# Minibinder design against an HNH endonuclease

The target is an HNH endonuclease.

Target sequence: MAKDWAEWFYQSQAWKNTRAAYIVHAGGYCERCRREVERGKRSLADMKPIKIVHHKIYLTPENINDPTVSLSFDNLEGVCEEHHNREHKAGKGKRYRFDERGQPVPL

Starting minibinder sequence: SRFERQKRVAMRMIREAAEAYKRGMISFEFFERQAEGYIDLAFLELERSGVDPREIIRAKMEMGREVVKDVLSQ

Computed backbone of the complex, before any changes:
Amino acid sequence: MAKDWAEWFYQSQAWKNTRAAYIVHAGGYCERCRREVERGKRSLADMKPIKIVHHKIYLTPENINDPTVSLSFDNLEGVCEEHHNREHKAGKGKRYRFDERGQPVPL
Amino acid sequence: SRFERQKRVAMRMIREAAEAYKRGMISFEFFERQAEGYIDLAFLELERSGVDPREIIRAKMEMGREVVKDVLSQ
């Protein structure tokens, strides 16, 4: 279940529209697969479609109301089930680390 | 061949982008950048294998003409 304080956001039309637009903007295919192809670690034939769009800087009660964080393409990434499952296994959904100032940053 | 398969995959991805363009979801300029990107990806393995860069450029231009002929003429 999504966090209770964020459920309204993920059900919002603004998010649904942003997610759909982002998938088109990203070309429909997993961005991590694309980087693997660029690095010679994956065949172009093995690029997977986007299934999940997630925030690079995770949402908090403070920033969820700031559309430059919650709805900005710069803070979004589209990934396939394969890469989503890798992230889920490795960090139980954790997609950040803390910098020396204590701020969360994307992994 | 492996390379011919990579070209076919790239063309499929380009056709999907062309459908987005035809539906008004992206501009022609954005479609053009996506198509060029997929062509570039299709040639990465040949580039890394040391194929003559002039042959790569010529083959990319030919693939670009195929995009115009097969994807945009519908």

The structures and effects on binding described here are a prediction model's presumably reasonable guesses, and none has been measured.

## Step 1: R12M and L44Q

Mutating the binder with R12M and L44Q is expected to reduce affinity sharply. In the starting design, which is the first reference, Arg12 on helix 1 only grazes the target's Tyr29, while the binder's Leu44 on helix 2 rests against the target's Glu38. The double mutant cannot be placed on the target with confidence. Losing a charge at one site or a nonpolar contact at the other could be responsible, and neither mutation is kept.

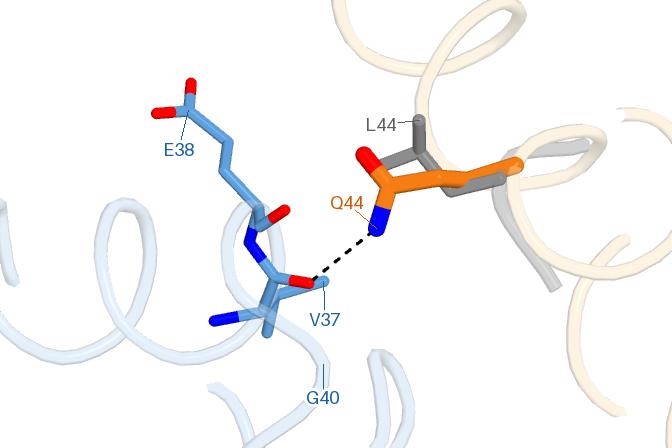
L44Q beside target residues Val37, Glu38 and Gly40, with the old side chain in gray, the new one in orange and the target's residues in blue. The close-ups each come from a single predicted structure, whose polar contacts are dashed; the discussion ignores those that don't recur across predictions.

## Step 2: V9A and I26L

With V9A and I26L, predicted affinity is much higher. On helix 1, Ala9 lies against the target's Leu44 and Ala45, as the larger Val9 did. In the loop between the helices, Ile26 hardly reached the target's Val24, but Leu26 packs against it. The binder's Leu44 also picks up a contact with the target's Val37.

A smaller residue at 9 may let the helix settle closer, and moving the branch point at 26 may suit the nonpolar Val24, though the two effects cannot be separated. This design becomes the reference.

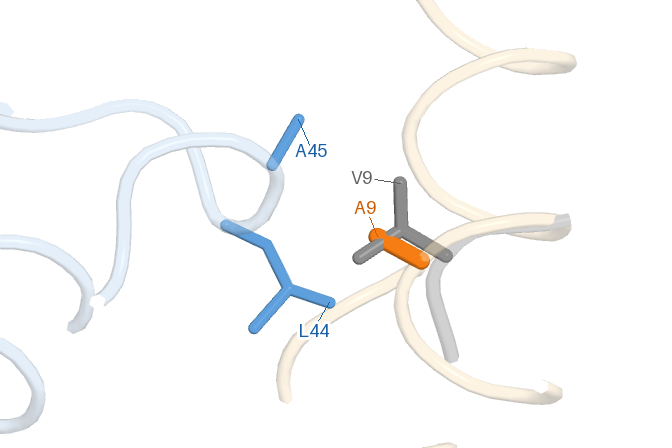
V9A with the target's Leu44 and Ala45.

## Step 3: M25F

M25F is predicted to be very damaging. The binder's Met25, in the loop, packs against the target's Val24, whereas Phe25 makes only a glancing contact. Both are hydrophobic, so shape is the likelier cause: a rigid ring may be unable to follow the surface as a flexible methionine does. Met25 stays.

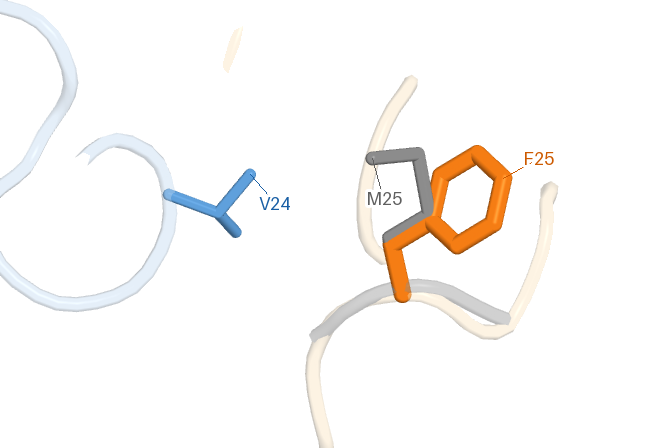
M25F with the target's Val24.

## Step 4: L26F and Q34L

Predicted affinity is far lower for L26F together with Q34L. In the reference, the binder's Leu26 sits against the target's Val24, and Gln34 on helix 2 hydrogen-bonds to the backbone of the target's Val24 and His25. The model finds no reliable arrangement for the variant. Leucine has no side-chain group to make those bonds, and phenylalanine may crowd the loop, so either mutation could be at fault. Both are dropped.

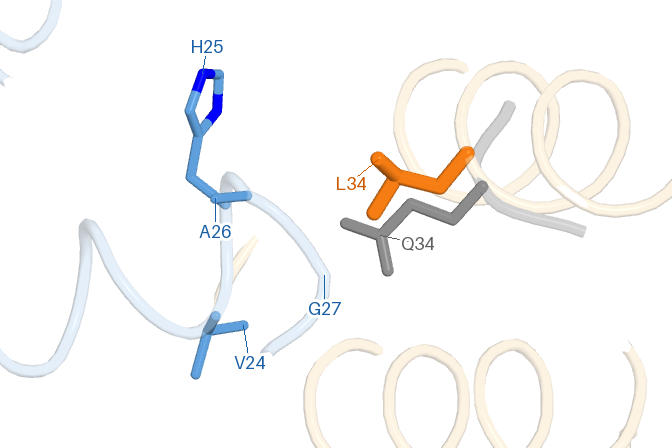
Q34L near the target's Val24, His25, Ala26 and Gly27.

## Step 5: M13A and E16D

The pair M13A and E16D is predicted to be highly harmful. Both positions lie on the binder's helix 1. Met13 spans the target's Tyr29, Leu44 and Met47, and Glu16 both touches and hydrogen-bonds to Tyr29. With both side chains shortened, the binder's placement becomes uncertain. Alanine would leave the hydrophobic patch largely uncovered and aspartate might fall short of the tyrosine, but their shares in the loss are unknown. The reference is unchanged.

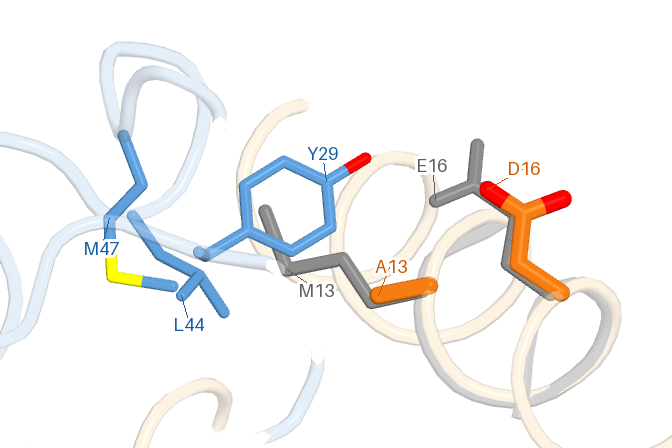
M13A and E16D laid onto the earlier design's pose, with the target's Tyr29, Leu44 and Met47.

## Step 6: A9L and Q34E

Combining A9L with Q34E is expected to reduce affinity greatly. No dependable complex emerges to compare with the reference, where the binder's Ala9 meets the target's Leu44 and Ala45, and Gln34 bonds to the backbone of the target's Val24 and His25. Leucine may be too bulky for position 9. Glutamate has glutamine's shape but normally cannot donate a hydrogen bond to a backbone carbonyl. Either explanation is possible, and neither mutation goes forward.

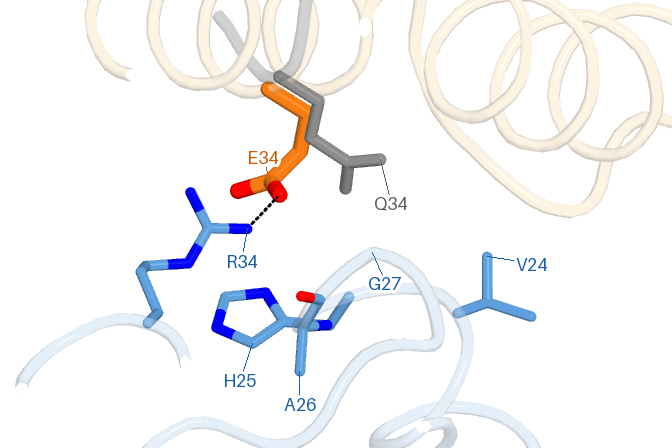
Q34E with the target's Val24 to Gly27 and Arg34.

## Step 7: A17Q

A17Q is predicted to be advantageous. Ala17, on the binder's helix 1, has no consistent contact with the target. Gln17 reaches the target's loop, where it lies against Gly27 and hydrogen-bonds to its backbone. Glycine leaves the main chain accessible, which probably suits a long side chain with an amide tip.

The binder's Ala20 also gains a contact with the target's Val24, while the binder's Leu44 loses its contact with the target's Glu38. The variant is the new reference.

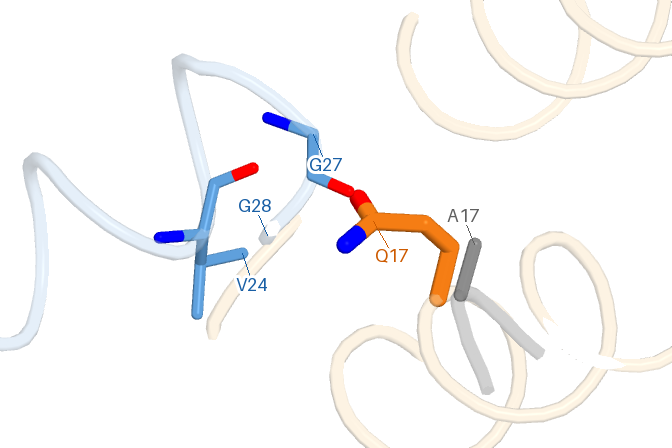
A17Q with the target's Val24, Gly27 and Gly28.

## Step 8: E45N

Predicted affinity falls steeply with E45N. Glu45, on the binder's helix 2, just brushes the target's Ser43, and Asn45 has no lasting contact at all. The binder's Leu44 regains its contact with the target's Glu38. These small shifts do not explain so large a loss, although the missing charge or asparagine's lower helix propensity might contribute. Glu45 is retained.

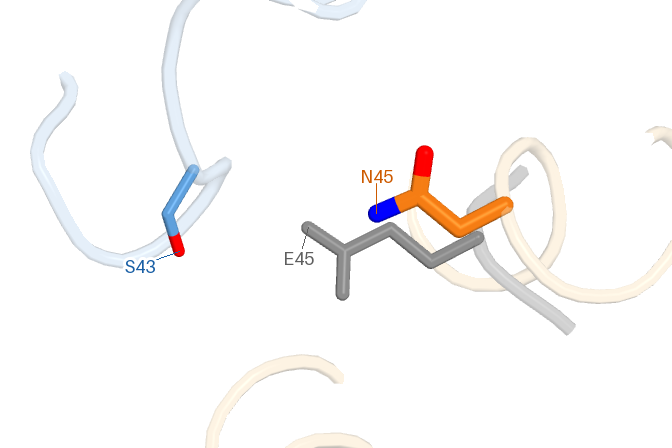
E45N with the target's Ser43.

## Step 9: Q17L and L26F

Q17L with L26F is expected to be severely damaging. The reference uses Gln17 to bond to the backbone of the target's Gly27 and Leu26 to cover the target's Val24, and the variant has no trustworthy binding geometry. Leu17 cannot supply that side-chain hydrogen bond. Phe26 has now appeared in two designs with poor predictions, but always alongside the loss of a glutamine, so its own effect is unresolved. The reference stands.

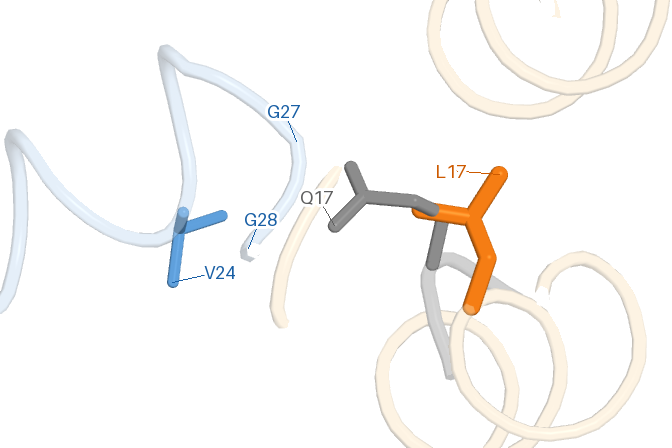
Q17L with the target's Val24, Gly27 and Gly28.

## Step 10: K7R and Q34H

Together, K7R and Q34H are expected to enhance affinity. Neither lysine nor arginine at position 7 of the binder's helix 1 engages the target steadily. On helix 2, His34 keeps the hydrogen bond that Gln34 made to the backbone of the target's His25 and adds packing against Gly27. The binder's Met25, meanwhile, slips away from the target's Val24.

Histidine can donate a hydrogen bond, as glutamine can, and also offers a flat ring. That makes Q34H the more obvious source of the gain, but it is not tested alone. Both mutations enter the reference.

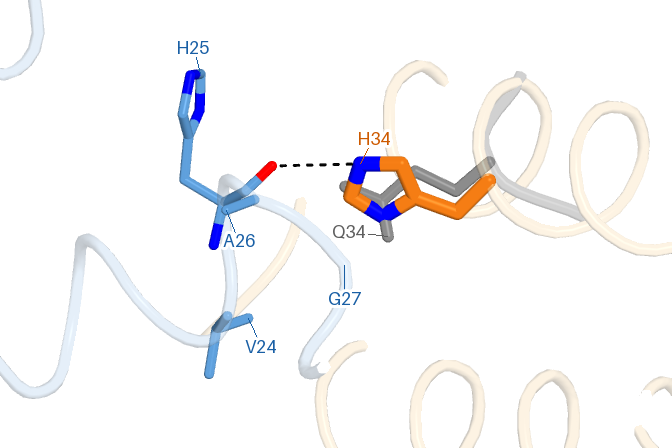
Q34H with the target's Val24, His25, Ala26 and Gly27.

## Step 11: M13L

M13L alone makes predicted affinity much lower. The binder's Met13 nestles among the target's Tyr29, Leu44 and Met47, yet with Leu13 the model cannot settle on a bound position. Leucine is similar in size and also nonpolar, so this patch appears to need methionine's reach and unbranched shape. That would also fit the loss in step 5, which included Ala13. Met13 stays.

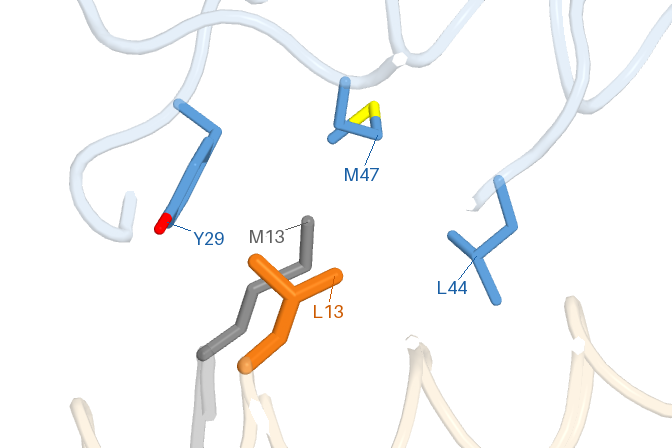
M13L with the target's Tyr29, Leu44 and Met47.

## Step 12: A20V

A20V is predicted to be strongly harmful. Ala20 and Val20 both pack against the target's Val24 from the binder's helix 1, so the contacts alone do not account for the result. Valine's extra methyl groups may crowd a close fit, and its β-branching is less favorable in a helix. The reference keeps alanine.

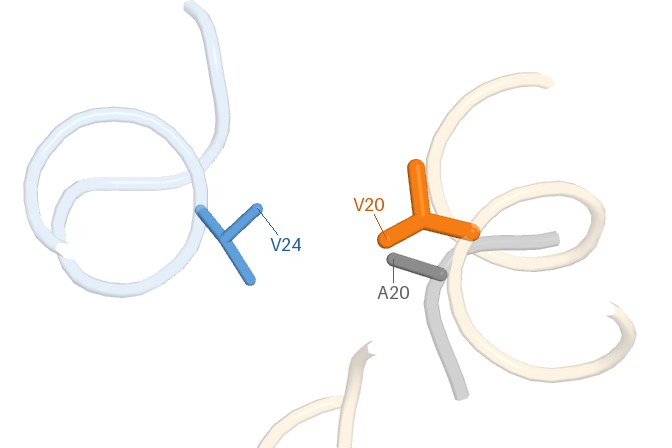
A20V with the target's Val24.

## Step 13: M13L and M25K

For M13L combined with M25K, predicted affinity is far below that of the reference. The binder's Met13 normally covers the target's Tyr29, Leu44 and Met47, while Met25 by now only skims the target's Val24. The variant's position on the target is uncertain. Since M13L has the same effect alone, this step says little about Lys25. Neither mutation is adopted.

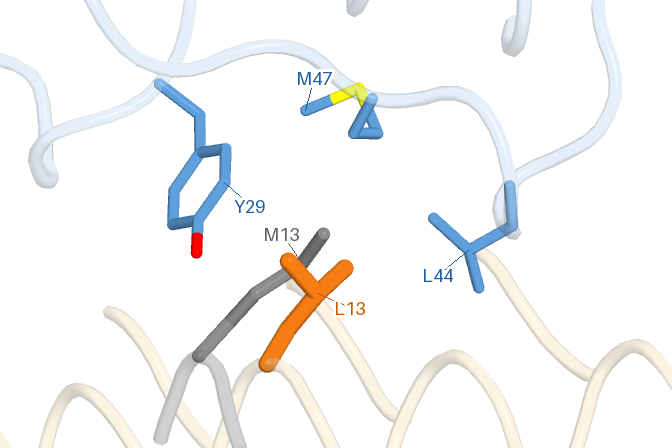
M13L with the target's Tyr29, Leu44 and Met47.

## Step 14: Q6E and M25K

Q6E paired with M25K is expected to reduce affinity. On the binder's helix 1, Glu6 retains the hydrogen bonds of Gln6 to the backbone of the target's Leu44 and Ala45, and adds packing against the target's Ser43 and Leu44. Lys25 is as marginal a partner for the target's Val24 as Met25 was.

The contacts therefore give no clear reason for the decline. Each mutation introduces a charge, which may be costly near a nonpolar surface, but neither is isolated here. Both are discarded.

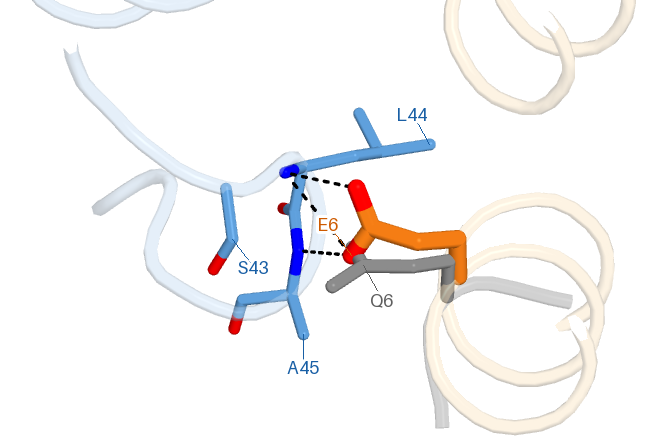
Q6E with the target's Ser43, Leu44 and Ala45.

## Step 15: E16N

Predicted affinity is lower with E16N. Asn16 on the binder's helix 1 still touches the target's Tyr29 but loses the hydrogen bond made by Glu16. A new contact between the binder's Gln6 and the target's Leu44 does not make up the difference. Glutamate's length and carboxylate probably suit the tyrosine hydroxyl, which is consistent with the loss in step 5, where the shorter Asp16 was present. Glu16 remains.

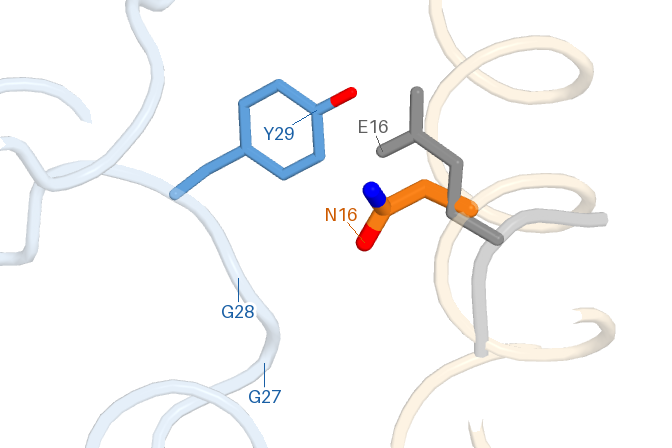
E16N with the target's Gly27, Gly28 and Tyr29.

## Step 16: A42F

A42F is predicted to be tolerated, with about the same affinity. Ala42, on the binder's helix 2, scarcely meets the target's Leu44, whereas Phe42 packs against it. The binder's Glu45 now touches and hydrogen-bonds to the target's Ser43, and the binder's Leu44 shifts from the target's Val37 to Glu38. However, the binder's Gln6 loses its bonds to the backbone of the target's Leu44 and Ala45. The gains and losses seem to cancel, and the reference keeps Ala42.

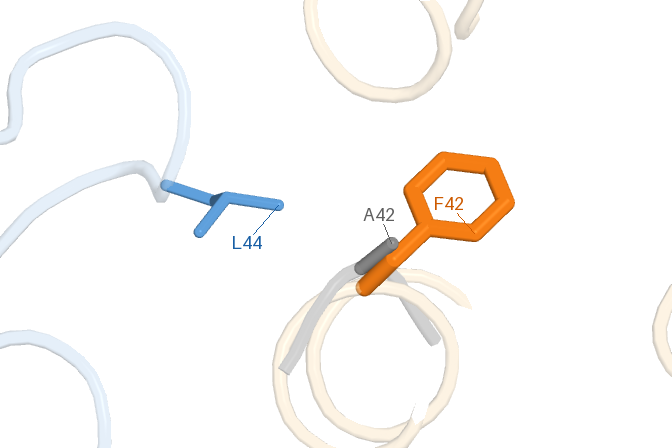
A42F with the target's Leu44.

## The final design

The best design is the reference from step 10, which carries K7R, V9A, A17Q, I26L and Q34H. Its modelled interface is confident, and its predicted affinity is much higher than that of the starting design.

Final sequence: SRFERQRRAAMRMIREQAEAYKRGMLSFEFFERHAEGYIDLAFLELERSGVDPREIIRAKMEMGREVVKDVLSQ

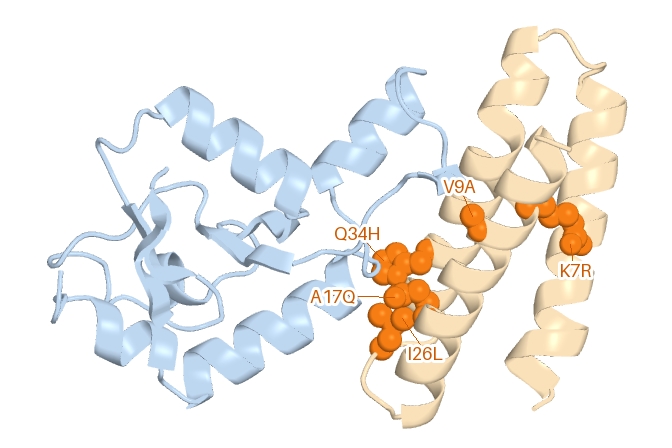
The whole final complex, with the target in pale blue, the binder in pale orange and the side chains that differ from the start as orange spheres.

## What the predictions favor against this target

At the target's patch of Tyr29, Leu44 and Met47, the predictions favor a long, flexible methionine at binder position 13, with a glutamate at 16 to hydrogen-bond to Tyr29. Leu13 and Asn16 are each unfavorable alone.

Around the target's Val24 and Ala45, they favor closely fitting nonpolar residues. Binder position 20 prefers alanine to valine, and 25 prefers methionine to phenylalanine. Ala9 and Leu26 are supported as a pair.

The target's accessible backbone calls for hydrogen-bonding side chains. The binder's Gln17 and Tyr38 bond to Gly27, His34 to His25, Gln6 to Leu44 and Ala45, and Arg48 to Glu38. Of these, only Gln17 has a predicted gain shown by a single mutation. Designs with Leu17, Leu34 or Glu34 fare badly, though each carries a second mutation.

The binder's Arg5 forms a salt bridge with the target's Asp46, Phe30 lies against the target's His25, and Leu41 and Leu44 cover the target's Val37. Of these positions only 44 is mutated, and never alone. The predictions also favor keeping Glu45 over asparagine despite its slight contact, and they give no reward for the extra bulk of Phe42.